An arginine projects from a helix of the POU-specific domain of bovine POU domain, class 5, transcription factor 1. Together with nearby threonines, a loop and a hydrophobic stretch of another helix, it formed the site for an antibody Fv design. All structures and binding effects here were computed, and none was measured in a laboratory.

Target sequence: DIKALQKDLEQFAKLLKQKRITLGYTQADVGLTLGVLFGKVFSQTTICRFEALQLSFKNMCKLRPLLQKWVEEAD

Starting antibody: VH: QVQLVQSGAEVKKPGASVKVSCKASGYTFNSPLLNWMRQAPGQGLEWMGWILIRPGLATYADKFQGRVTFTLDTSISTAYMELSRLRSDDTAVYYCARPISDDEKPIFDYWGQGTLVTVSS VL: DVVMTQSPLSLPVTLGQPASISCRSSQSLLDIDGESLLHWYLQKPGQSPQLLIYLASNRASGVPDRFSGSGSGTDFTLKISRVEAEDVGVYYCMQFLEGPLTFGQGTKLEIK

A model of the two together, with the target as the first chain:
């Protein structure tokens, strides 16, 4: 169960990074976009650490649905 | 070189609307975000809201909700801010601004030159 | 709304002397990863604002090293080690942790 969540986070971080780079967005751009979508900005460092799987597991799971929304809106 | 060039000064009567343009040059208009701010004469800066260039989604400060609309014409790299039902206290310089960042952190913002809107009877 | 309070609002300074501007927020500006989401701007007479310091302590490109920013969370300081004539203008802090984005009232720096 936890291993399934960890695998999902790995796959999603790859998807996020590829989508962001393809669209020409910086990590800071993504963090600011979350401010527009959810009212709270996330720093470039936070997005960088998410993509590198370097946030705590709790914080990875917290941001996962927010970044999912970003990926969906970028389509 | 990145530039944001705004439309010229306007004089309006109370109750009218104004539409300020902000044209980007020196980069593609795919950057995600544009802010709108204003500054009344002798006063501080006030945020009006922002728009995501893709997909054209705007968020407005509560003070302006219902009177302001942000729009885009991506074919000419131009954003617009329209403010309706103008009052004398809407007299201000209006700015568009965008964050610019490199791979790791924002380094600077580009601000347009400002557009003076004067509302007087 | 996050309220940003600057002091002093008027700052006359002798050329070559240091200057210090304080900015305080009504709530913490720390994001989930401990970064303070606060910028400092300078608006020179007749010009658009220009970014001086981003994320509380980082100098923007082209900003002289006599400018420095410090602080975290709720209390922030901009320092100019030796004021020059070109530093005249109004200094603003701005929070961007959450909307609506809000500015301090401004600090007008003048040469006395």
């Amino acid at each position: 169960d936890i291993k399934a969540l960890q695998k999902d986070l790995e796959q999603f971080a790859k998807l996020l990074k590829q989508k962001r780079i393809t669209l020409g967005y910086t990590q800071a751009d993504v963090g600011l976009t979350l401010g527009v979508l959810f009212g709270k900005v996330f720093s470039q460092t936070t997005i960088c650490r998410f993509e590198a799987l370097q946030l705590s597991f709790k914080n990875m799971c917290k941001l996962r649905p927010l970044l999912q929304k970003w990926v969906e809106e970028a389509d | 070189q990145v530039q944001l060039v705004q439309s010229g000064a306007e004089v309006k009567k109370p109750g009218a609307s104004v539409k300020v343009s902000c044209k980007a040059s020196g980069y593609t208009f795919n950057s995600p975000l544009l802010n709108w701010m204003r500054q009344a004469p002798g006063q501080g800066l006030e945020w009006m809201g922002w728009i995501l260039i893709r997909p054209g989604l705007a968020t407005y400060a509560d003070k302006f909700q219902g009177r302001v609309t942000f729009t885009l014409d991506t074919s000419i790299s131009t954003a617009y801010m329209e403010l309706s039902r103008l009052r004398s206290d809407d007299t201000a310089v209006y700015y568009c601004a965008r964050p610019i960042s490199d791979d790791e952190k924002p380094i600077f913002d580009y601000w347009g030159q400002g557009t003076l809107v004067t509302v007087s009877s | 709304d996050v309220v940003m309070t600057q002091s002093p609002l008027s700052l006359p300074v002798t050329l070559g002397q240091p200057a210090s501007i304080s900015c305080r927020s009504s709530q913490s500006l720390l994001d989930i990863d401990g970064e303070s989401l606060l910028h400092w701007y300078l608006q020179k007479p007749g010009q658009s604002p220009q970014l001086l310091i981003y994320l509380a302590s980082n100098r923007a490109s082209g900003v002289p090293d006599r400018f420095s920013g410090s602080g975290s969370g709720t209390d922030f300081t901009l320092k100019i080690s030796r004021v020059e004539a070109e530093d005249v203008g109004v200094y603003y802090c701005m929070q961007f942790l959450e909307g609506p984005l809000t500015f301090g009232q401004g600090t007008k720096l003048e040469i006395k």

Numbering runs sequentially along each chain. Antibody residues are labelled heavy-chain or light-chain, and unlabelled residues belong to the target.

The first variant combined heavy-chain N30T+P32A with light-chain D33L+L97Y. Among the residues replaced, light-chain Asp33 had formed a salt bridge with Arg49, and heavy-chain Pro32 had rested on Tyr25 and Asp29. Following these mutations, the target was predicted to be bound worse than by the starting design. No reliable complex emerged, so the lost charge pair was only a suspect.

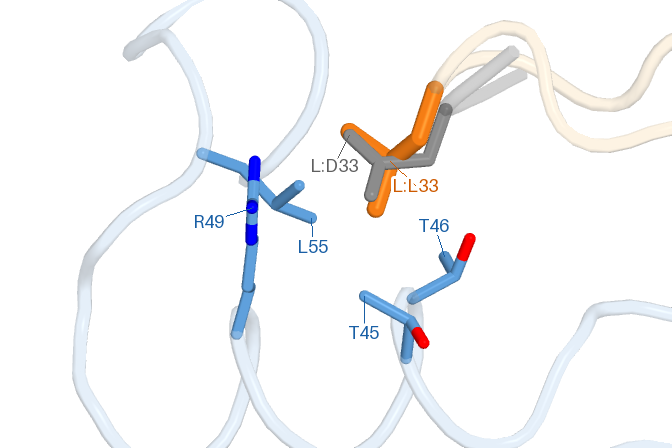
Light-chain D33L near Thr46 and Arg49, with the old side chain gray, the new one orange and target residues blue. The close-ups each come from a single predicted structure, whose polar contacts are dashed; only those that persist from model to model count as bonds in the text.

Heavy-chain R54K+P106V replaced an arginine that grazed Leu23 and Tyr25 and a proline that grazed Ala28. With this pair, the antibody appeared to bind more tightly in the model, and it became the working design. The lysine remained peripheral and the valine made no lasting contact, but light-chain Asp33 gained a hydrogen bond to Thr46, suggesting an indirect benefit.

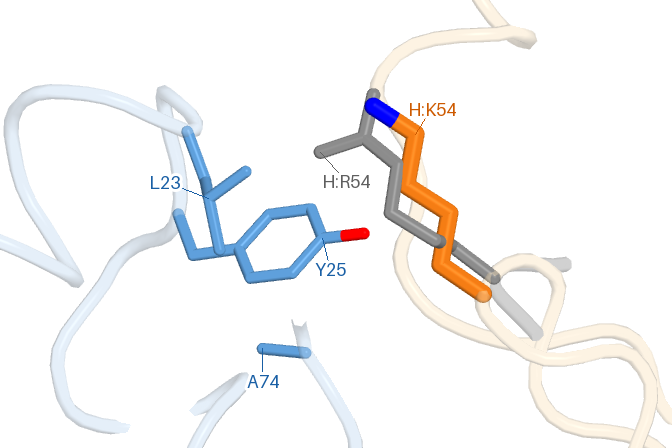
Heavy-chain R54K near Leu23, Tyr25 and Ala74.

Next came heavy-chain K54R+D102E+K105G with light-chain E35I. Light-chain Glu35 had touched Ser43 and hydrogen-bonded to Thr45. Against the target, this variant was predicted to perform worse than the working design. Isoleucine kept the Ser43 contact but could not supply the hydrogen bond, one plausible cost among the changes.

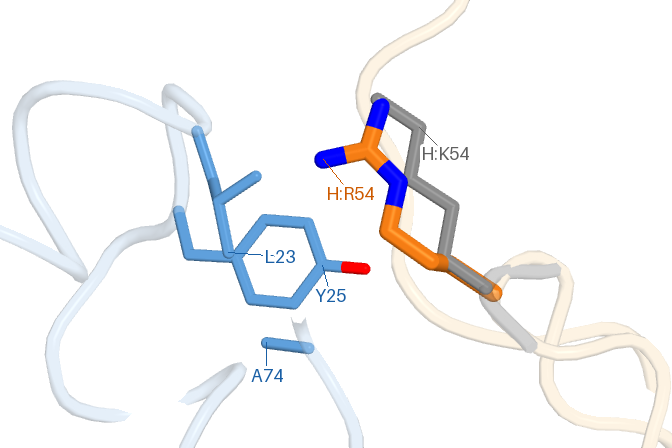
Heavy-chain K54R near Leu23, Tyr25 and Ala74.

Heavy-chain P55T+D102E was paired with light-chain F96Y+L97Y. Light-chain Phe96 had contacted Leu32 and Val41, while light-chain Leu97 lay against Lys40 and bonded backbone to backbone with Val41. Following these changes, the prediction was that the target would probably be bound worse. Light-chain Tyr97 added a hydrogen bond to Lys40, but light-chain Tyr96 lost Leu32, so weaker packing may have outweighed the gain.

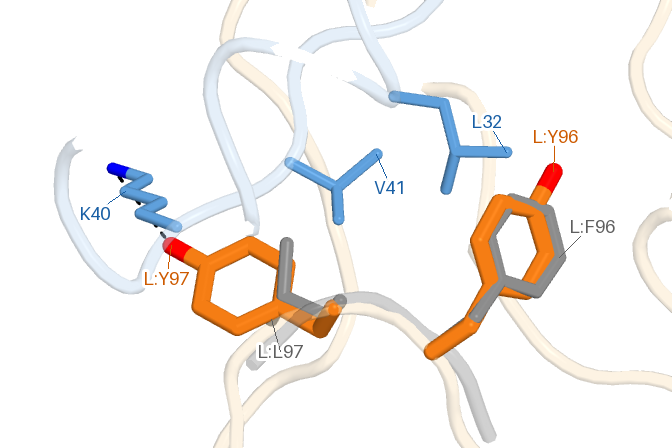
Light-chain F96Y+L97Y beside Leu32, Lys40 and Val41.

Another variant joined heavy-chain N30T+D102E to light-chain L97Y+G99A. Both light-chain positions had held the target loop through backbone hydrogen bonds, the glycine's going to Gly39. With these mutations, the modelled antibody appeared to bind less tightly. Those bonds survived, and the contacts offered no clear explanation.

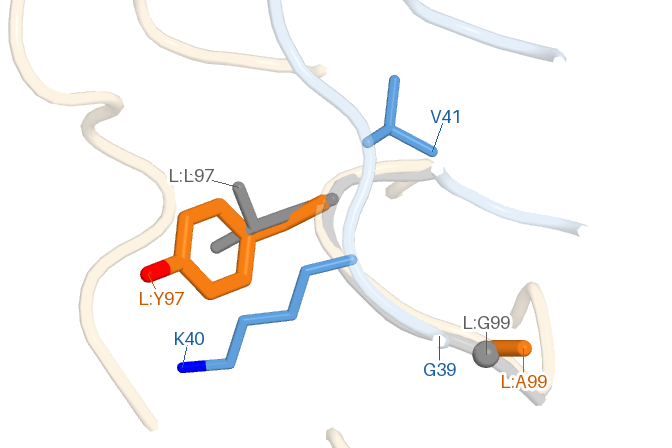
Light-chain L97Y+G99A along Gly39, Lys40 and Val41.

Heavy-chain N30T+D102E was then combined with light-chain F96Y+G99A, changing the ring beside Leu32 and Val41 while sparing light-chain Leu97. This variant was predicted to perform on par with the working design and was not kept. The tyrosine and alanine preserved their predecessors' contacts. By comparison, light-chain L97Y looked like the liability in the previous variant.

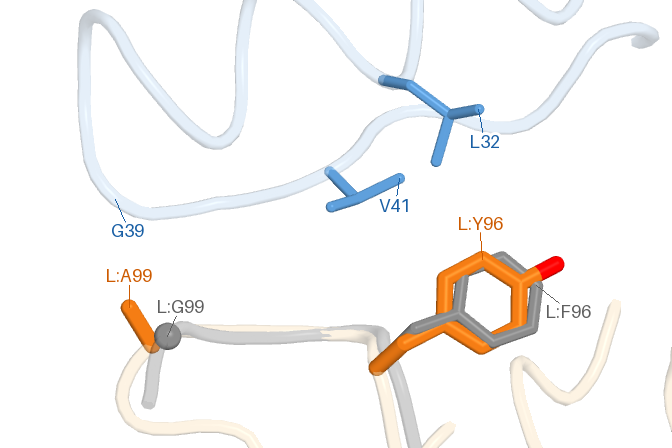
Light-chain F96Y+G99A beside Leu32, Gly39 and Val41.

Heavy-chain D102Q alone neutralized an aspartate that had brushed Thr26 and Gln44. Following this mutation, the target was expected to be bound as well as before, and the working design stood. Glutamine found no stable partner, suggesting that this position contributed little directly.

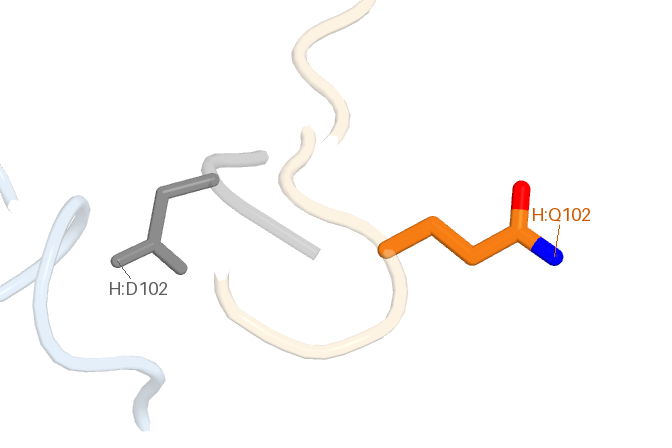
Heavy-chain D102Q, with the old antibody laid onto the new pose and no target residue close enough to draw.

Heavy-chain P32A+P55T+D102E with light-chain L97Y removed both the proline on Tyr25 and Asp29 and the leucine on Lys40. With this set, the antibody appeared to bind just as tightly in the model, and nothing was carried forward. The pose shifted, however. Heavy-chain Ser31 hydrogen-bonded to Asp29, and light-chain Tyr97 traded the Val41 backbone bond for a bond to Lys40. Gains and losses may have cancelled.

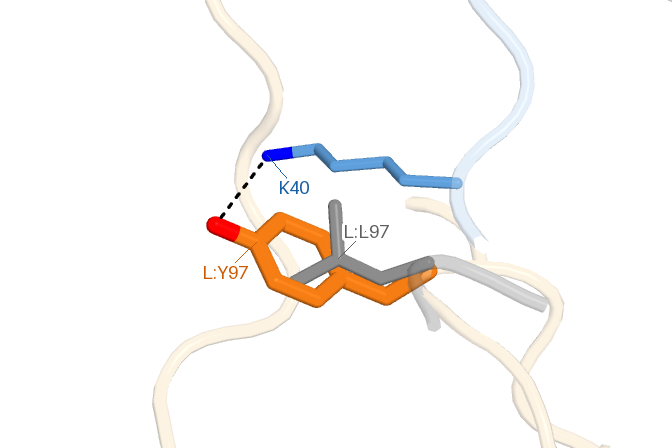
Light-chain L97Y beside Lys40, with the old antibody laid onto the new pose.

Light-chain L97F by itself enlarged the residue that contacted Lys40 and Val41. Against the target, its computed performance was worse than the working design's. Phenylalanine kept the local contacts, but light-chain Asp31 lost its hydrogen bond to Thr46. An aromatic ring here perhaps fitted poorly in the original pose.

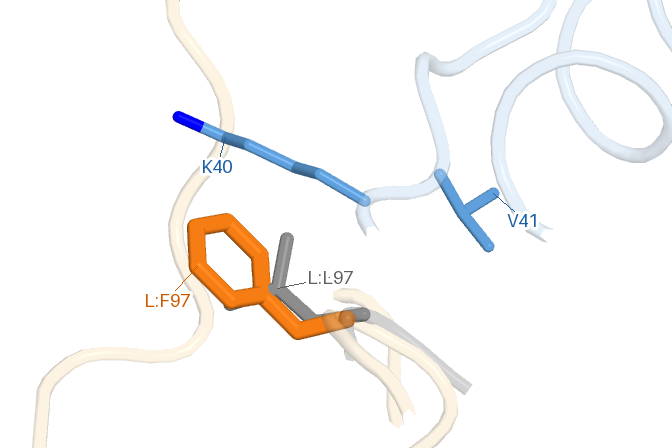
Light-chain L97F beside Lys40 and Val41.

Light-chain D33L, also alone, replaced the aspartate that hydrogen-bonded to Thr46 and paired with Arg49. Following this mutation, the target was predicted to be bound far worse. Leucine still touched both residues and even reached Leu55, but it could make neither polar interaction. Filling the space was apparently no substitute for complementing a hydroxyl and a positive charge.

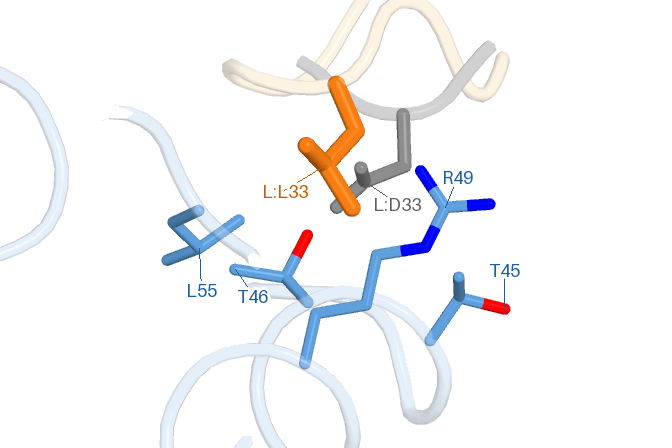
Light-chain D33L among Thr45, Thr46, Arg49 and Leu55.

Heavy-chain N30V and light-chain G99N changed an asparagine at the edge of Tyr25 and the glycine bonded to Gly39. With both, the modelled antibody appeared to bind less tightly. Light-chain Asn99 kept that bond and added one to the backbone of Gly35, yet contacts with Leu37 and Thr46 were lost elsewhere. The added bulk may have disturbed the fit, though neither mutation was tested alone.

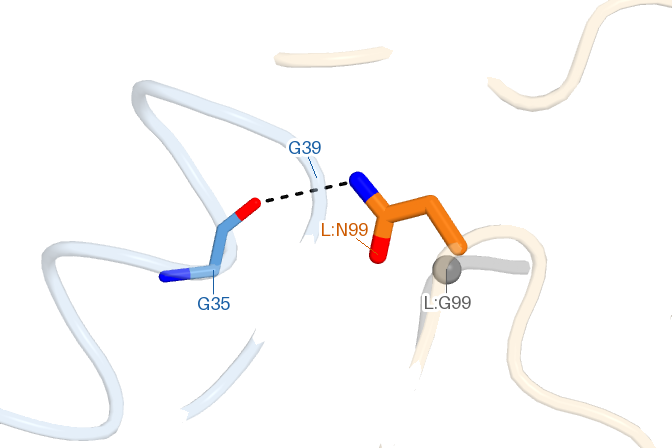
Light-chain G99N beside Gly35 and Gly39.

Heavy-chain P32A+D103G+F108L came with light-chain L97F. The proline had rested on Tyr25 and Asp29 and the leucine on Lys40, while the other two residues had no lasting target contact. This variant was predicted to perform better and became the working design. The pose shifted, bringing heavy-chain Leu52 onto Leu32 and letting the backbone of light-chain Phe97 bond to Lys40. Both shifted variants carried heavy-chain P32A, so losing the proline may have helped accommodate the ring, although no single mutation could be credited.

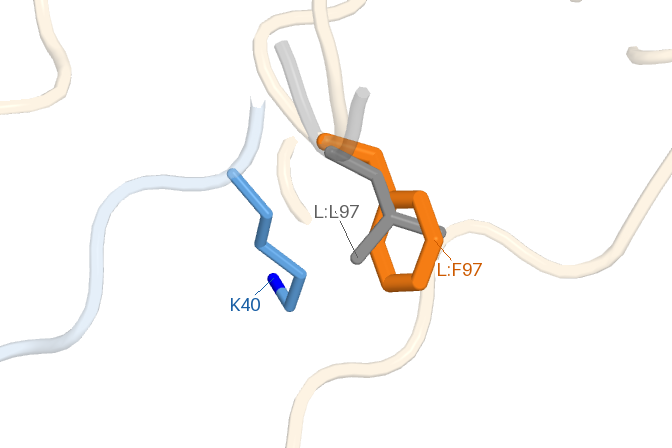
Light-chain L97F beside Lys40, with the old antibody laid onto the new pose.

Heavy-chain A58T and light-chain D33E altered an alanine skimming Val36 and the aspartate now bonded to Ser43, Thr46 and Arg49. Following these mutations, the target was expected to be bound about equally well, and they were not kept. Glutamate retained the Thr46 hydrogen bond and the Arg49 salt bridge, suggesting that the carboxylate mattered more than side-chain length.

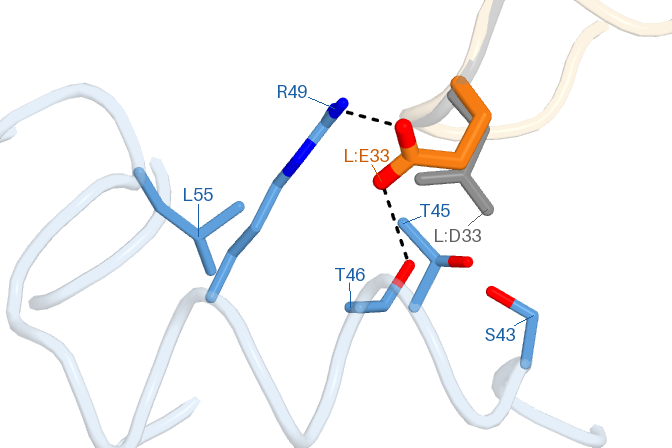
Light-chain D33E near Ser43, Thr46 and Arg49.

Heavy-chain P55T, this time alone, replaced a proline in faint contact with Tyr25. With it, the antibody appeared to bind more tightly in the model, giving a new working design. Threonine itself hardly engaged the target, but neighbouring heavy-chain Lys54 settled against Tyr25 and hydrogen-bonded to the backbone of Gly24. Removing proline's constraint probably let the loop adjust, a benefit that earlier combinations may have masked or not allowed.

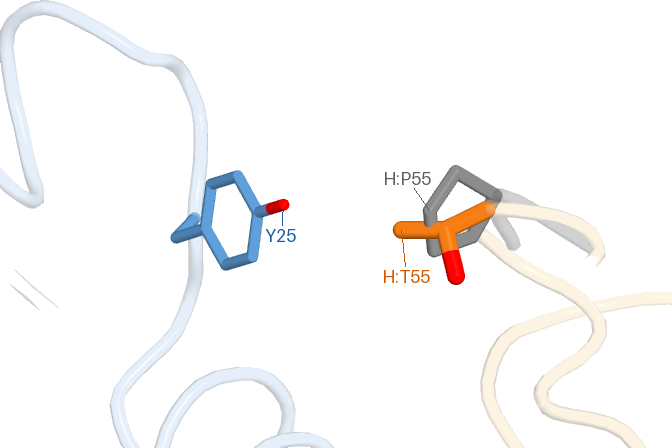
Heavy-chain P55T beside Tyr25.

Heavy-chain E104I+K105A removed a glutamate with no regular target partner and a lysine lying against Leu32. Against the target, the variant was predicted to perform worse than the working design. Alanine scarcely reached Leu32, and hydrogen bonds to Asp29, Val36 and Lys40 disappeared elsewhere. In this pose, the lysine's long hydrocarbon stem may have provided useful packing.

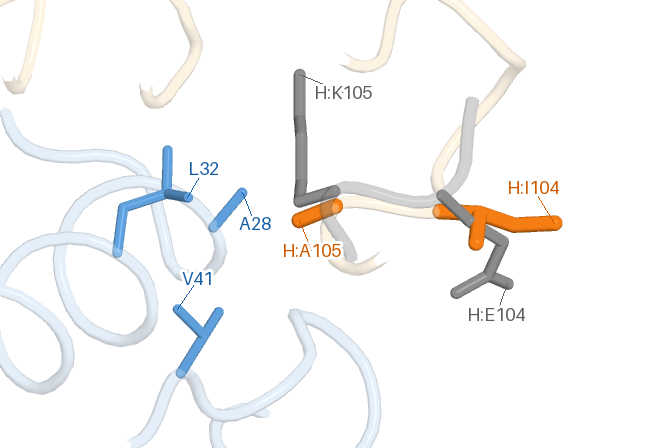
Heavy-chain E104I+K105A near Ala28, Leu32 and Val41.

In light-chain I32T+L37Q+F97D+E98H, the outgoing isoleucine had contacted Phe42, Thr46 and Asn59, and the phenylalanine had lain along Lys40. Following these mutations, the target was predicted to be bound far worse. Threonine hydrogen-bonded to Thr46 and aspartate formed a salt bridge with Lys40, but their packing against Phe42 and Lys40 was gone. Polar bonds must compete with water, and these likely did not repay the lost hydrophobic contact.

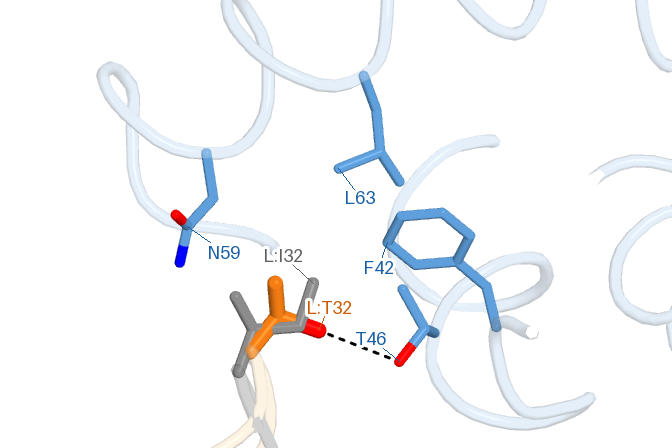
Light-chain I32T among Phe42, Thr46, Asn59 and Leu63.

Heavy-chain A32Y+L33G+L52V was combined with light-chain F97E. Both heavy-chain leucines had pressed on the target's Leu32, with heavy-chain Leu52 also covering Thr33 and Val36. With these mutations, the antibody was computed to bind far less tightly. It could not be placed reliably on the target, so the new contacts were unknown, but shrinking both leucines plausibly stripped away hydrophobic packing.

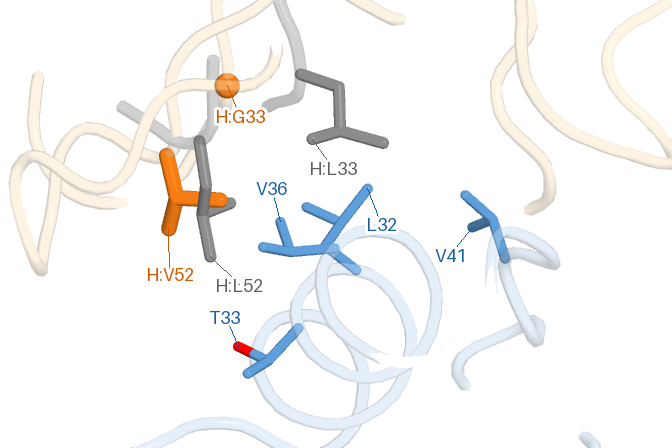
Heavy-chain L33G+L52V near the target's Leu32, Thr33, Val36 and Val41.

The best design overall carried heavy-chain P32A+R54K+P55T+D103G+P106V+F108L and light-chain L97F. It was predicted to bind far better than the starting antibody, with a confidently modelled interface.

Final antibody: VH: QVQLVQSGAEVKKPGASVKVSCKASGYTFNSALLNWMRQAPGQGLEWMGWILIKTGLATYADKFQGRVTFTLDTSISTAYMELSRLRSDDTAVYYCARPISDGEKVILDYWGQGTLVTVSS VL: DVVMTQSPLSLPVTLGQPASISCRSSQSLLDIDGESLLHWYLQKPGQSPQLLIYLASNRASGVPDRFSGSGSGTDFTLKISRVEAEDVGVYYCMQFFEGPLTFGQGTKLEIK

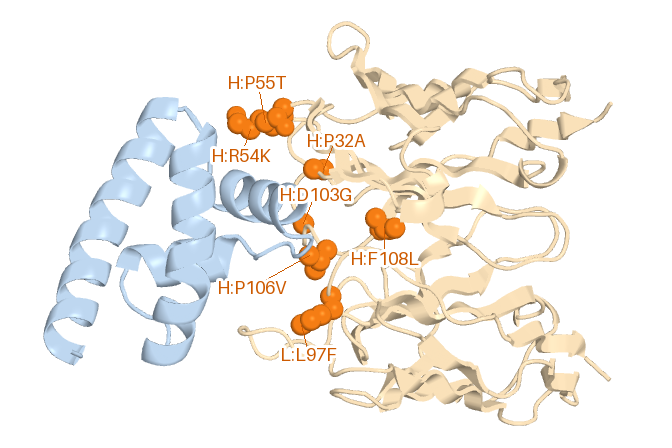
The final complex, with the target pale blue, the antibody pale orange and side chains that differ from the start as orange spheres.

The predictions favored a carboxylate at light-chain position 33, either aspartate or glutamate, facing Arg49 and Thr46. Much of the remaining interface was hydrophobic. Heavy-chain Leu33, Leu52 and the stem of heavy-chain Lys105 gathered on the target's Leu32, heavy-chain Trp50 and Val106 covered Val41, and light-chain Ile32 met Phe42.

Along the target loop, the models favored a small residue at light-chain position 99 for the Gly39 backbone bond, and accepted an aromatic at light-chain position 97 only in the shifted pose that accompanied heavy-chain Ala32. In that pose they preferred threonine to proline at heavy-chain position 55, with heavy-chain Lys54 reaching Gly24, Tyr25 and Asp29. They argued against removing the acid opposite Arg49, and against combinations that shrank the hydrophobic side chains or made them polar, even when new hydrogen bonds came in return.